# Side-chain swaps in a minibinder against a SWIM-type domain protein

The starting design was a 66-residue, three-helix minibinder, modelled against a SWIM-type domain-containing protein from Trebouxiophyceae.

Target sequence: MQAAYVPSIISIAETLLSELEAIEEQPPQITSDLLIKLHHLFDKNLERALQIIDKGDVKCYVAEKSGRTVYQVKGKTAAEPYTVFPLDYCSCHAFLYDVVGHGGSEQVLCKHQLAARIASALRRCPTIVVPDTALVQLLLTA

Starting design: SRRRREAIERRRREQRELLAELEALARRARARGNTASERQVRRVIRKYRLAPPDILRDMLAVLEAQ

The two are predicted to dock like this:
């Protein structure tokens, strides 16, 4: 009946991040069990993502009329922030060369995508409302 | 699943089409001698080649208006 199913690393990551995003408590708190699982999956990238969040380096921009959302995440070594759509894009080098196209990639998400998703789930990033045209101009200048 | 695979292919096709329009825009800027505009468009292509299609479309519209 049930086929032998081995979940992909991407599927496991989405399950864990969805659990994080489903936390309803105010303020949100990560359970020890979930944190341990996140550490097993993301290793050093989780630590780096948490450092980014703790420094206040994750910002969420929301277009006033469309509701379109984009994140800007400041990296430790980059002068300019990275543009992040947490589910499917980051402008950083690791995403463009290591994450997206390589099937056998060692990484499921880059640390900036991870930081954006965790910061959003924990309500640890400021939300900045901008006119819709300003959002696109932000992306063009970043 | 087949439905997910088809969505990925539609997204990938839409991305390719929008990138082709951005490339055409860069070429037109070069033909007009607007090197600053050409460099901006080519930077956008390089940086955002894997971005969601709706974002590529909005960037194209803004760049075309310039």
């Amino acid at each position: 009946m049930q086929a032998a199913y081995v979940p992909s690393i991407i599927s496991i990551a989405e399950t864990l991040l969805s659990e994080l995003e489903a936390i309803e408590e105010q303020p949100p708190q990560i359970t020890s069990d979930l944190l341990i699982k996140l550490h097993h999956l993301f290793d050093k990238n989780l630590e780096r993502a948490l450092q980014i969040i703790d420094k206040g380096d994750v910002k969420c921009y929301v277009a006033e009329k469309s509701g379109r959302t984009v994140y800007q995440v400041k990296g430790k070594t980059a002068a300019e922030p990275y543009t992040v759509f947490p589910l499917d894009y980051c402008s950083c080098h690791a995403f463009l060369y290591d994450v997206v196209g390589h099937g056998g990639s060692e990484q499921v998400l880059c640390k900036h995508q991870l930081a954006a998703r965790i910061a959003s789930a924990l309500r640890r990033c400021p939300t900045i409302v901008v006119p819709d045209t300003a959002l696109v101009q932000l992306l063009l200048t970043a | 699943s087949r439905r997910r695979r088809e969505a990925i292919e539609r997204r990938r096709r839409e991305q390719r089409e929008l990138l082709a329009e951005l490339e055409a825009l860069a070429r037109r800027a070069r033909a007009r001698g607007n090197t600053a505009s050409e460099r901006q468009v080519r930077r956008v292509i390089r940086k955002y080649r894997l971005a969601p299609p709706d974002i590529l479309r909005d960037m194209l519209a803004v760049l075309e208006a310039q």

The binder sat across the target's strands and C-terminal helix. From its second helix, Arg43, Lys47 and Tyr48 hydrogen-bonded to the target's backbone at Leu139, Leu140 and Ala142. The following loop, Leu50 to Pro52, covered target Phe85 and Tyr89, while the third helix laid Met59, Val62 and Leu63 against target Leu140. Salt bridges joined binder Arg11 to target Asp88, and binder Asp54 and Asp58 to target Arg68.

All structures here were computed, and every verdict on binding came from a prediction about the interface, not a measurement. Each mutant was built on and compared with the best design so far, called the parent sequence.

## Val62Ile

Val62Ile lowered predicted affinity. On the binder's third helix, valine had rested against target Val136 and Leu140. Isoleucine met target Arg68 instead, in a shifted pose that cost binder Arg11 its salt bridge. The extra bulk may have been hard to fit against the target's helix.

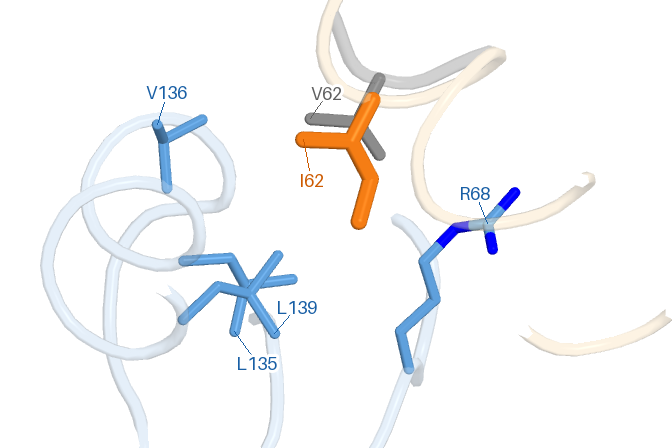
Val62Ile, with the old binder laid onto the new pose, showing the old side chain in gray, the new one in orange, and target Arg68, Leu135, Val136 and Leu139 in blue. Each close-up shows one of several predicted models, with close polar atoms joined by dashes; the text goes by what most predictions agree on, which may be fewer bonds.

## Leu19Val

The Leu19Val mutant was predicted to bind better and became the parent sequence. Neither side chain at this first-helix position kept up any contact with the target. Elsewhere, binder Val44 reached target Leu140 and binder Met59 reached target Leu139, while binder Val62 left target Val136. The helices may have settled differently, but the contacts offered no direct explanation.

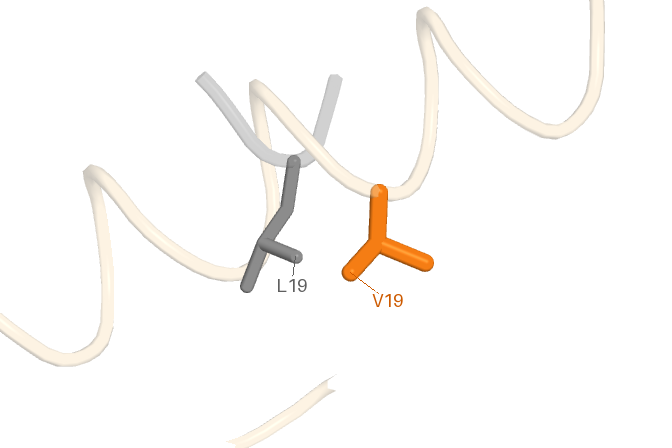
Leu19Val, with no target residue near enough to be drawn.

## Asp58Arg

Predicted affinity was far lower with Asp58Arg, and the binder could no longer be placed reliably. The third-helix aspartate had paired with target Arg68 and touched target Val136. Reversing its charge probably turned an attraction into a repulsion between two arginines.

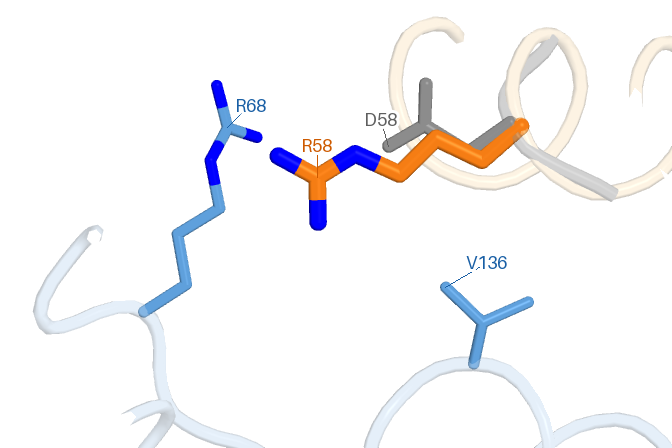
Asp58Arg beside target Arg68 and Val136.

## Lys47Ser/Val62Asp/Leu63Ile

Lys47Ser/Val62Asp/Leu63Ile was predicted to bind far worse, with no trustworthy pose. In the parent sequence, Lys47 had formed a salt bridge with target Glu80 and a hydrogen bond to the backbone of target Ala142, while binder Val62 and Leu63 leaned on target Leu140. Serine likely lacked the reach, and aspartate would have put a charge against a greasy surface, though the effects could not be separated.

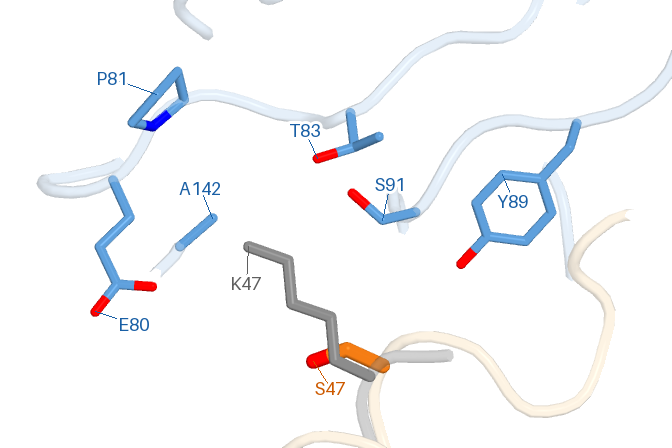
Lys47Ser among target residues including Glu80, Tyr89, Ser91 and Ala142.

## Arg11Ile/Lys47Phe/Tyr48Ile

With Arg11Ile/Lys47Phe/Tyr48Ile, predicted affinity was much lower and no clear binding mode emerged. The old side chains had supplied salt bridges to target Asp88 and Glu80, plus hydrogen bonds to target Thr83 and the C-terminal backbone. Hydrocarbon side chains can make none of these, which plausibly explained the loss.

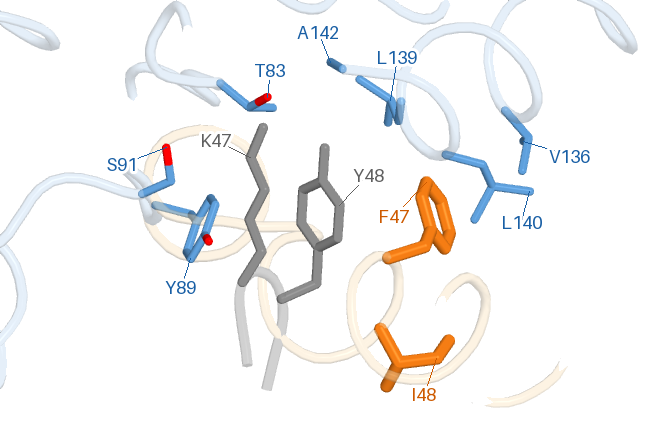
Lys47Phe and Tyr48Ile laid onto the earlier pose, near target Thr83, Tyr89, Leu139 and Ala142.

## Asn34Asp/Met59Ile/Leu63Met

The Asn34Asp/Met59Ile/Leu63Met mutant had lower predicted affinity. Binder position 34, in a loop, had no lasting target contact either way, and Ile59 kept methionine's contacts with target Leu139 and Leu140. Met63, however, lost leucine's hold on target Leu140. Binder Arg43 also gave up its bond to target Ala142, and binder Lys47 its salt bridge, suggesting a wider loosening.

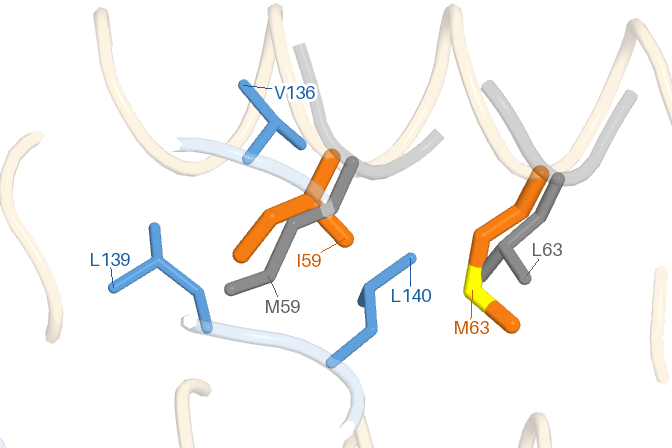
Met59Ile and Leu63Met with target Val136, Leu139 and Leu140.

## Ile55Ala/Val62Ala

Ile55Ala/Val62Ala raised predicted affinity, and both third-helix swaps were carried forward. Ala55 kept isoleucine's contact with target Phe85 but not with target Arg68. Ala62 only grazed target Val136, Gln137 and Leu140, where valine had sat against Leu140. Thinner contacts did not explain the gain, though smaller side chains may have let the helix lie more comfortably. Neither swap was tested alone.

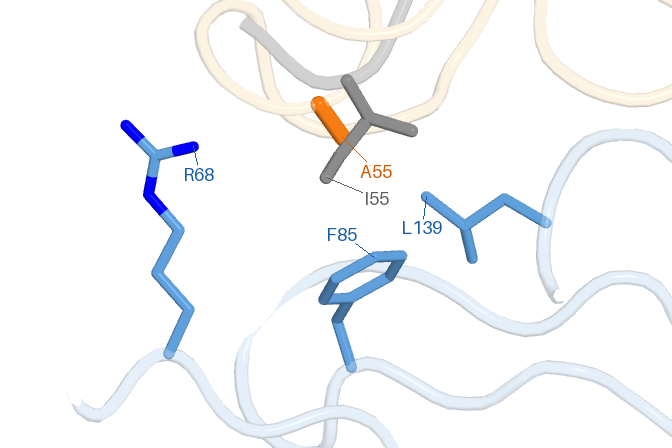
Ile55Ala with target Arg68, Phe85 and Leu139.

## Arg11Trp/Gln40Asn/Pro52Ile

Predicted binding was far worse for Arg11Trp/Gln40Asn/Pro52Ile, whose placement was uncertain. Tryptophan could not replace arginine's salt bridge to target Asp88, and isoleucine removed a rigid loop proline that had lain against target Phe85 and Tyr89. Binder Gln40 had only brushed target Leu140, making that swap a less likely cause.

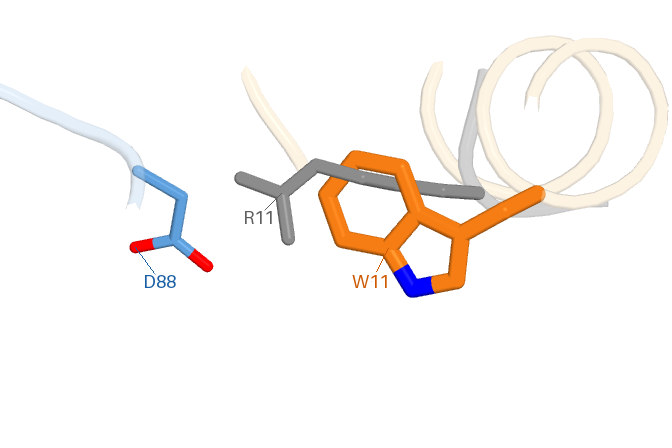
Arg11Trp laid onto the earlier pose, beside target Asp88.

## Ala51Leu/Pro52Glu

Ala51Leu/Pro52Glu gave a much lower predicted affinity. The new loop contacts looked attractive: Leu51 touched target Phe85 as well as Tyr89, and Glu52 formed a salt bridge with target Arg68. But proline's contact with those rings was gone, and binder Ala55 came away from target Phe85. An added charge pair may have been poor compensation for a residue that shaped the loop.

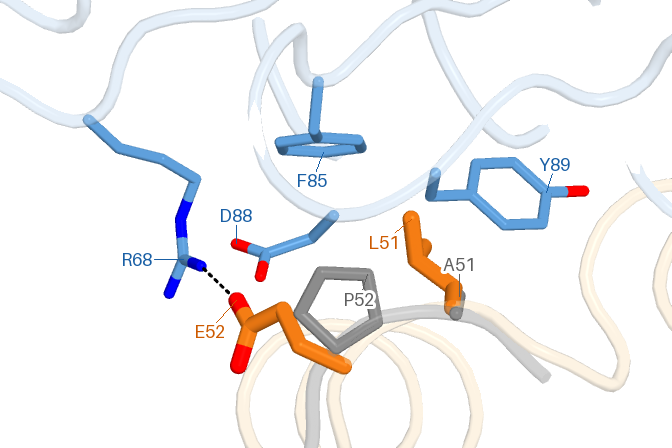
Ala51Leu and Pro52Glu with target Arg68, Phe85, Asp88 and Tyr89.

## Tyr48His/Asp58Gln

The Tyr48His/Asp58Gln mutant was predicted to bind worse. Tyrosine had nestled among target Thr83, Tyr89 and Leu139. Histidine lost that packing, although it hydrogen-bonded to target Tyr89 and the backbone of Leu139 and Ala142. Binder Gln58 stayed against target Arg68 but had no charge for a salt bridge. Either loss could have mattered.

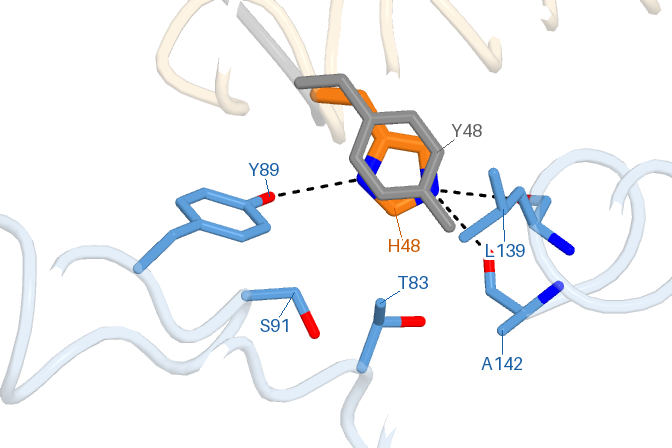
Tyr48His with target Thr83, Tyr89, Ser91, Leu139 and Ala142.

## Ala51Pro/Met59Leu

Ala51Pro/Met59Leu left predicted affinity far lower and the pose unresolved. Binder Ala51 had touched target Tyr89, and binder Met59 had spanned target Leu139 and Leu140. Back-to-back prolines might have distorted the loop, or branched leucine might have fitted less well than flexible methionine.

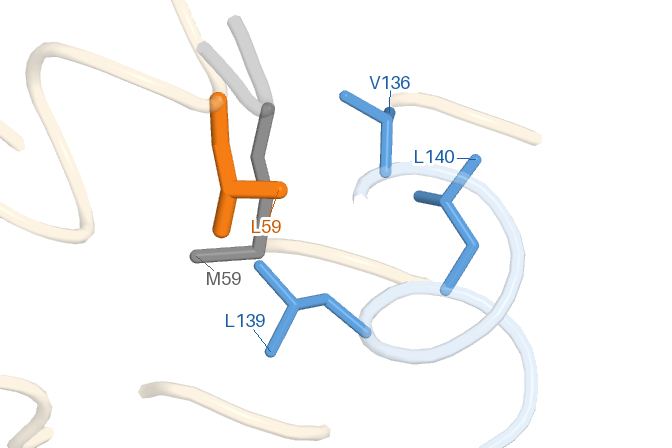
Met59Leu near target Val136, Leu139 and Leu140.

## Arg43Phe/Ala51Met/Asp58Trp

For Arg43Phe/Ala51Met/Asp58Trp, predicted affinity was lower. All three new side chains found partners: Phe43 met target Leu140, Met51 met target Phe85 and Tyr89, and Trp58 spread over target Arg68, Leu135, Val136 and Leu139. The price included arginine's backbone hydrogen bonds and aspartate's salt bridge, which the broader hydrophobic contact apparently did not repay.

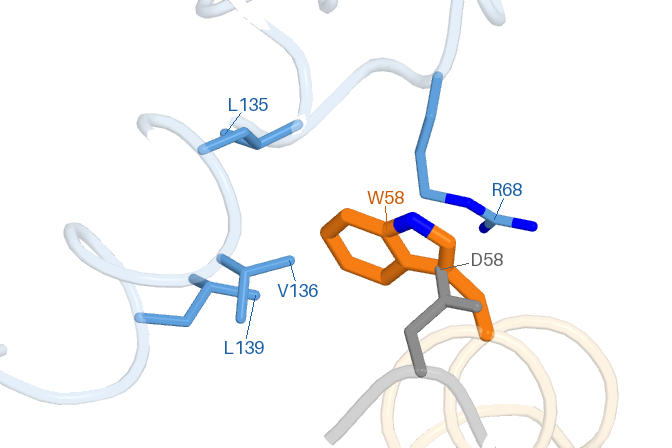
Asp58Trp with target Arg68, Leu135, Val136 and Leu139.

## Tyr48Lys

Tyr48Lys was predicted to bind worse. Lysine touched target Tyr89 and hydrogen-bonded to the backbone of target Leu139 and Ala142, but gave up tyrosine's bond to target Thr83 and its packing against Thr83 and Leu139. Neighbouring binder Lys47 lost its own bond to target Ala142. The slimmer side chain probably left the ring's space underfilled.

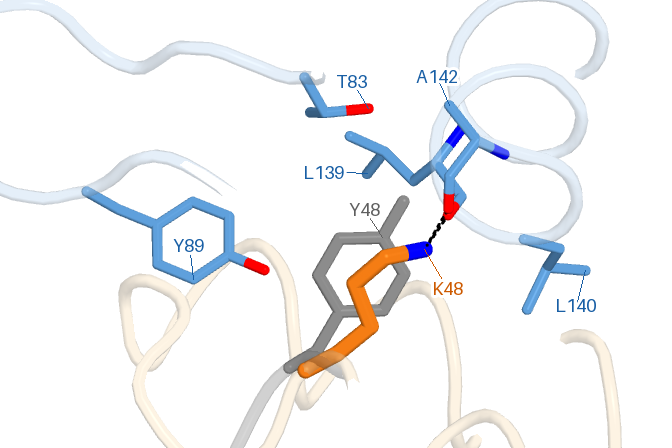
Tyr48Lys with target Thr83, Tyr89, Leu139, Leu140 and Ala142.

## Tyr48Lys/Leu50Tyr/Ala51Phe

Predicted affinity was higher with Tyr48Lys/Leu50Tyr/Ala51Phe, which became the parent sequence. Lys48 now hydrogen-bonded to the backbone of target Leu139, Leu140 and Ala142, where the exposed carbonyls of a helix end suit a positive charge. In the loop, Tyr50 kept target Tyr89 but dropped leucine's contacts with target Leu96 and Val100. Phe51 extended beyond target Tyr89 to Phe85 and Leu139.

Since Tyr48Lys alone had been unfavorable, one or both loop swaps made the difference. Phe51 may have taken over the old tyrosine's packing role, leaving lysine to supply hydrogen bonds.

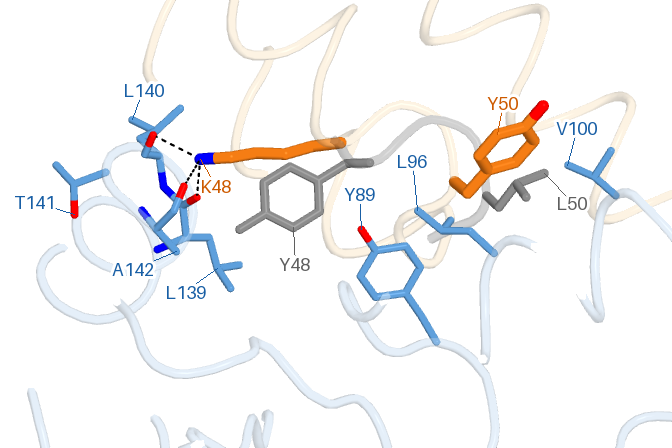
Tyr48Lys and Leu50Tyr with target Tyr89, Leu96, Val100 and Leu139 through Ala142.

## Arg43Val/Lys47Asn

The Arg43Val/Lys47Asn mutant was predicted to bind far worse and found no dependable position on the target. Binder Lys47 had by then only skimmed target Tyr89, whereas Arg43 had bonded to the backbone of target Leu140 and Ala142. Valine's inability to make those bonds was the likelier cause, though it was not isolated.

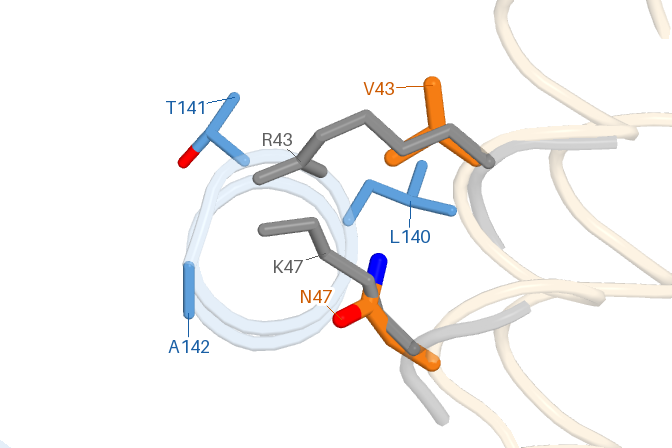
Arg43Val and Lys47Asn laid onto the earlier pose, with target Leu140, Thr141 and Ala142.

## Lys48Gly/Pro52Leu

Lys48Gly/Pro52Leu sharply lowered predicted affinity. Glycine lost lysine's bonds to the target's C-terminal backbone, and leucine kept neither of proline's contacts with target Phe85 and Asp88. The binder moved, pulling its Phe51 off target Tyr89 and Leu139. Both swaps may also have made the binder's backbone more flexible.

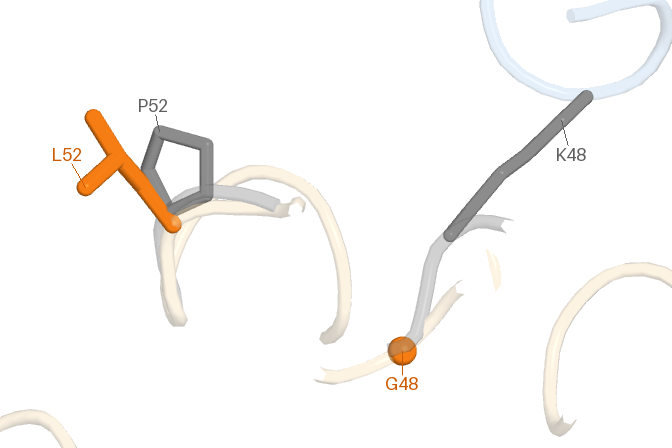
Lys48Gly and Pro52Leu, with the old binder laid onto the new pose and no target residue close enough to draw.

## The resulting design

The best design carried Leu19Val/Tyr48Lys/Leu50Tyr/Ala51Phe/Ile55Ala/Val62Ala. It had a confidently modelled interface and was predicted to bind far better than the starting design.

Final sequence: SRRRREAIERRRREQRELVAELEALARRARARGNTASERQVRRVIRKKRYFPPDALRDMLAALEAQ

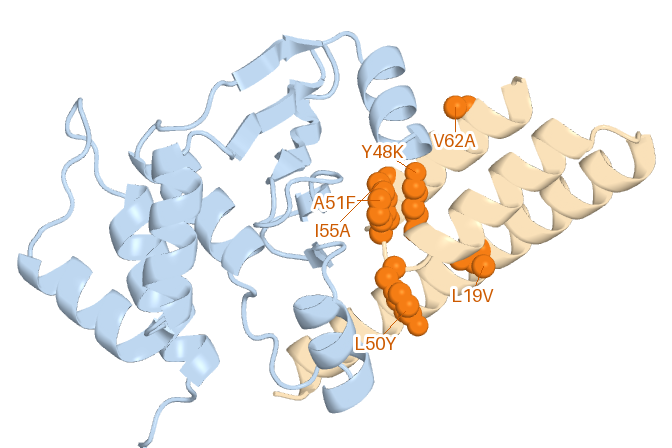
The whole final complex, with the target in pale blue, the binder in pale orange and side chains that differ from the start as orange spheres.

## What this target wants from a binder

The predictions favored long, positive side chains at binder positions 43 and 48, bonding to the target's C-terminal backbone, although lysine at 48 paid off only alongside Tyr50 and Phe51. Those aromatic residues and Pro52 covered target Phe85 and Tyr89. Complementary charges completed the polar contacts, with binder Arg11 facing target Asp88 and binder Asp58 facing target Arg68. On the third helix, the favored pattern was hydrophobic Met59 and Leu63 against target Leu140, with alanines together at 55 and 62. Away from the interface, valine was preferred to leucine at binder position 19.

The predictions disfavored arginine at binder position 58 and isoleucine at 62. They also went against every mutant that replaced binder Arg11, Arg43, Pro52 or Met59, though those swaps always came with others. Above all, they argued against trading salt bridges and backbone hydrogen bonds for hydrophobic bulk.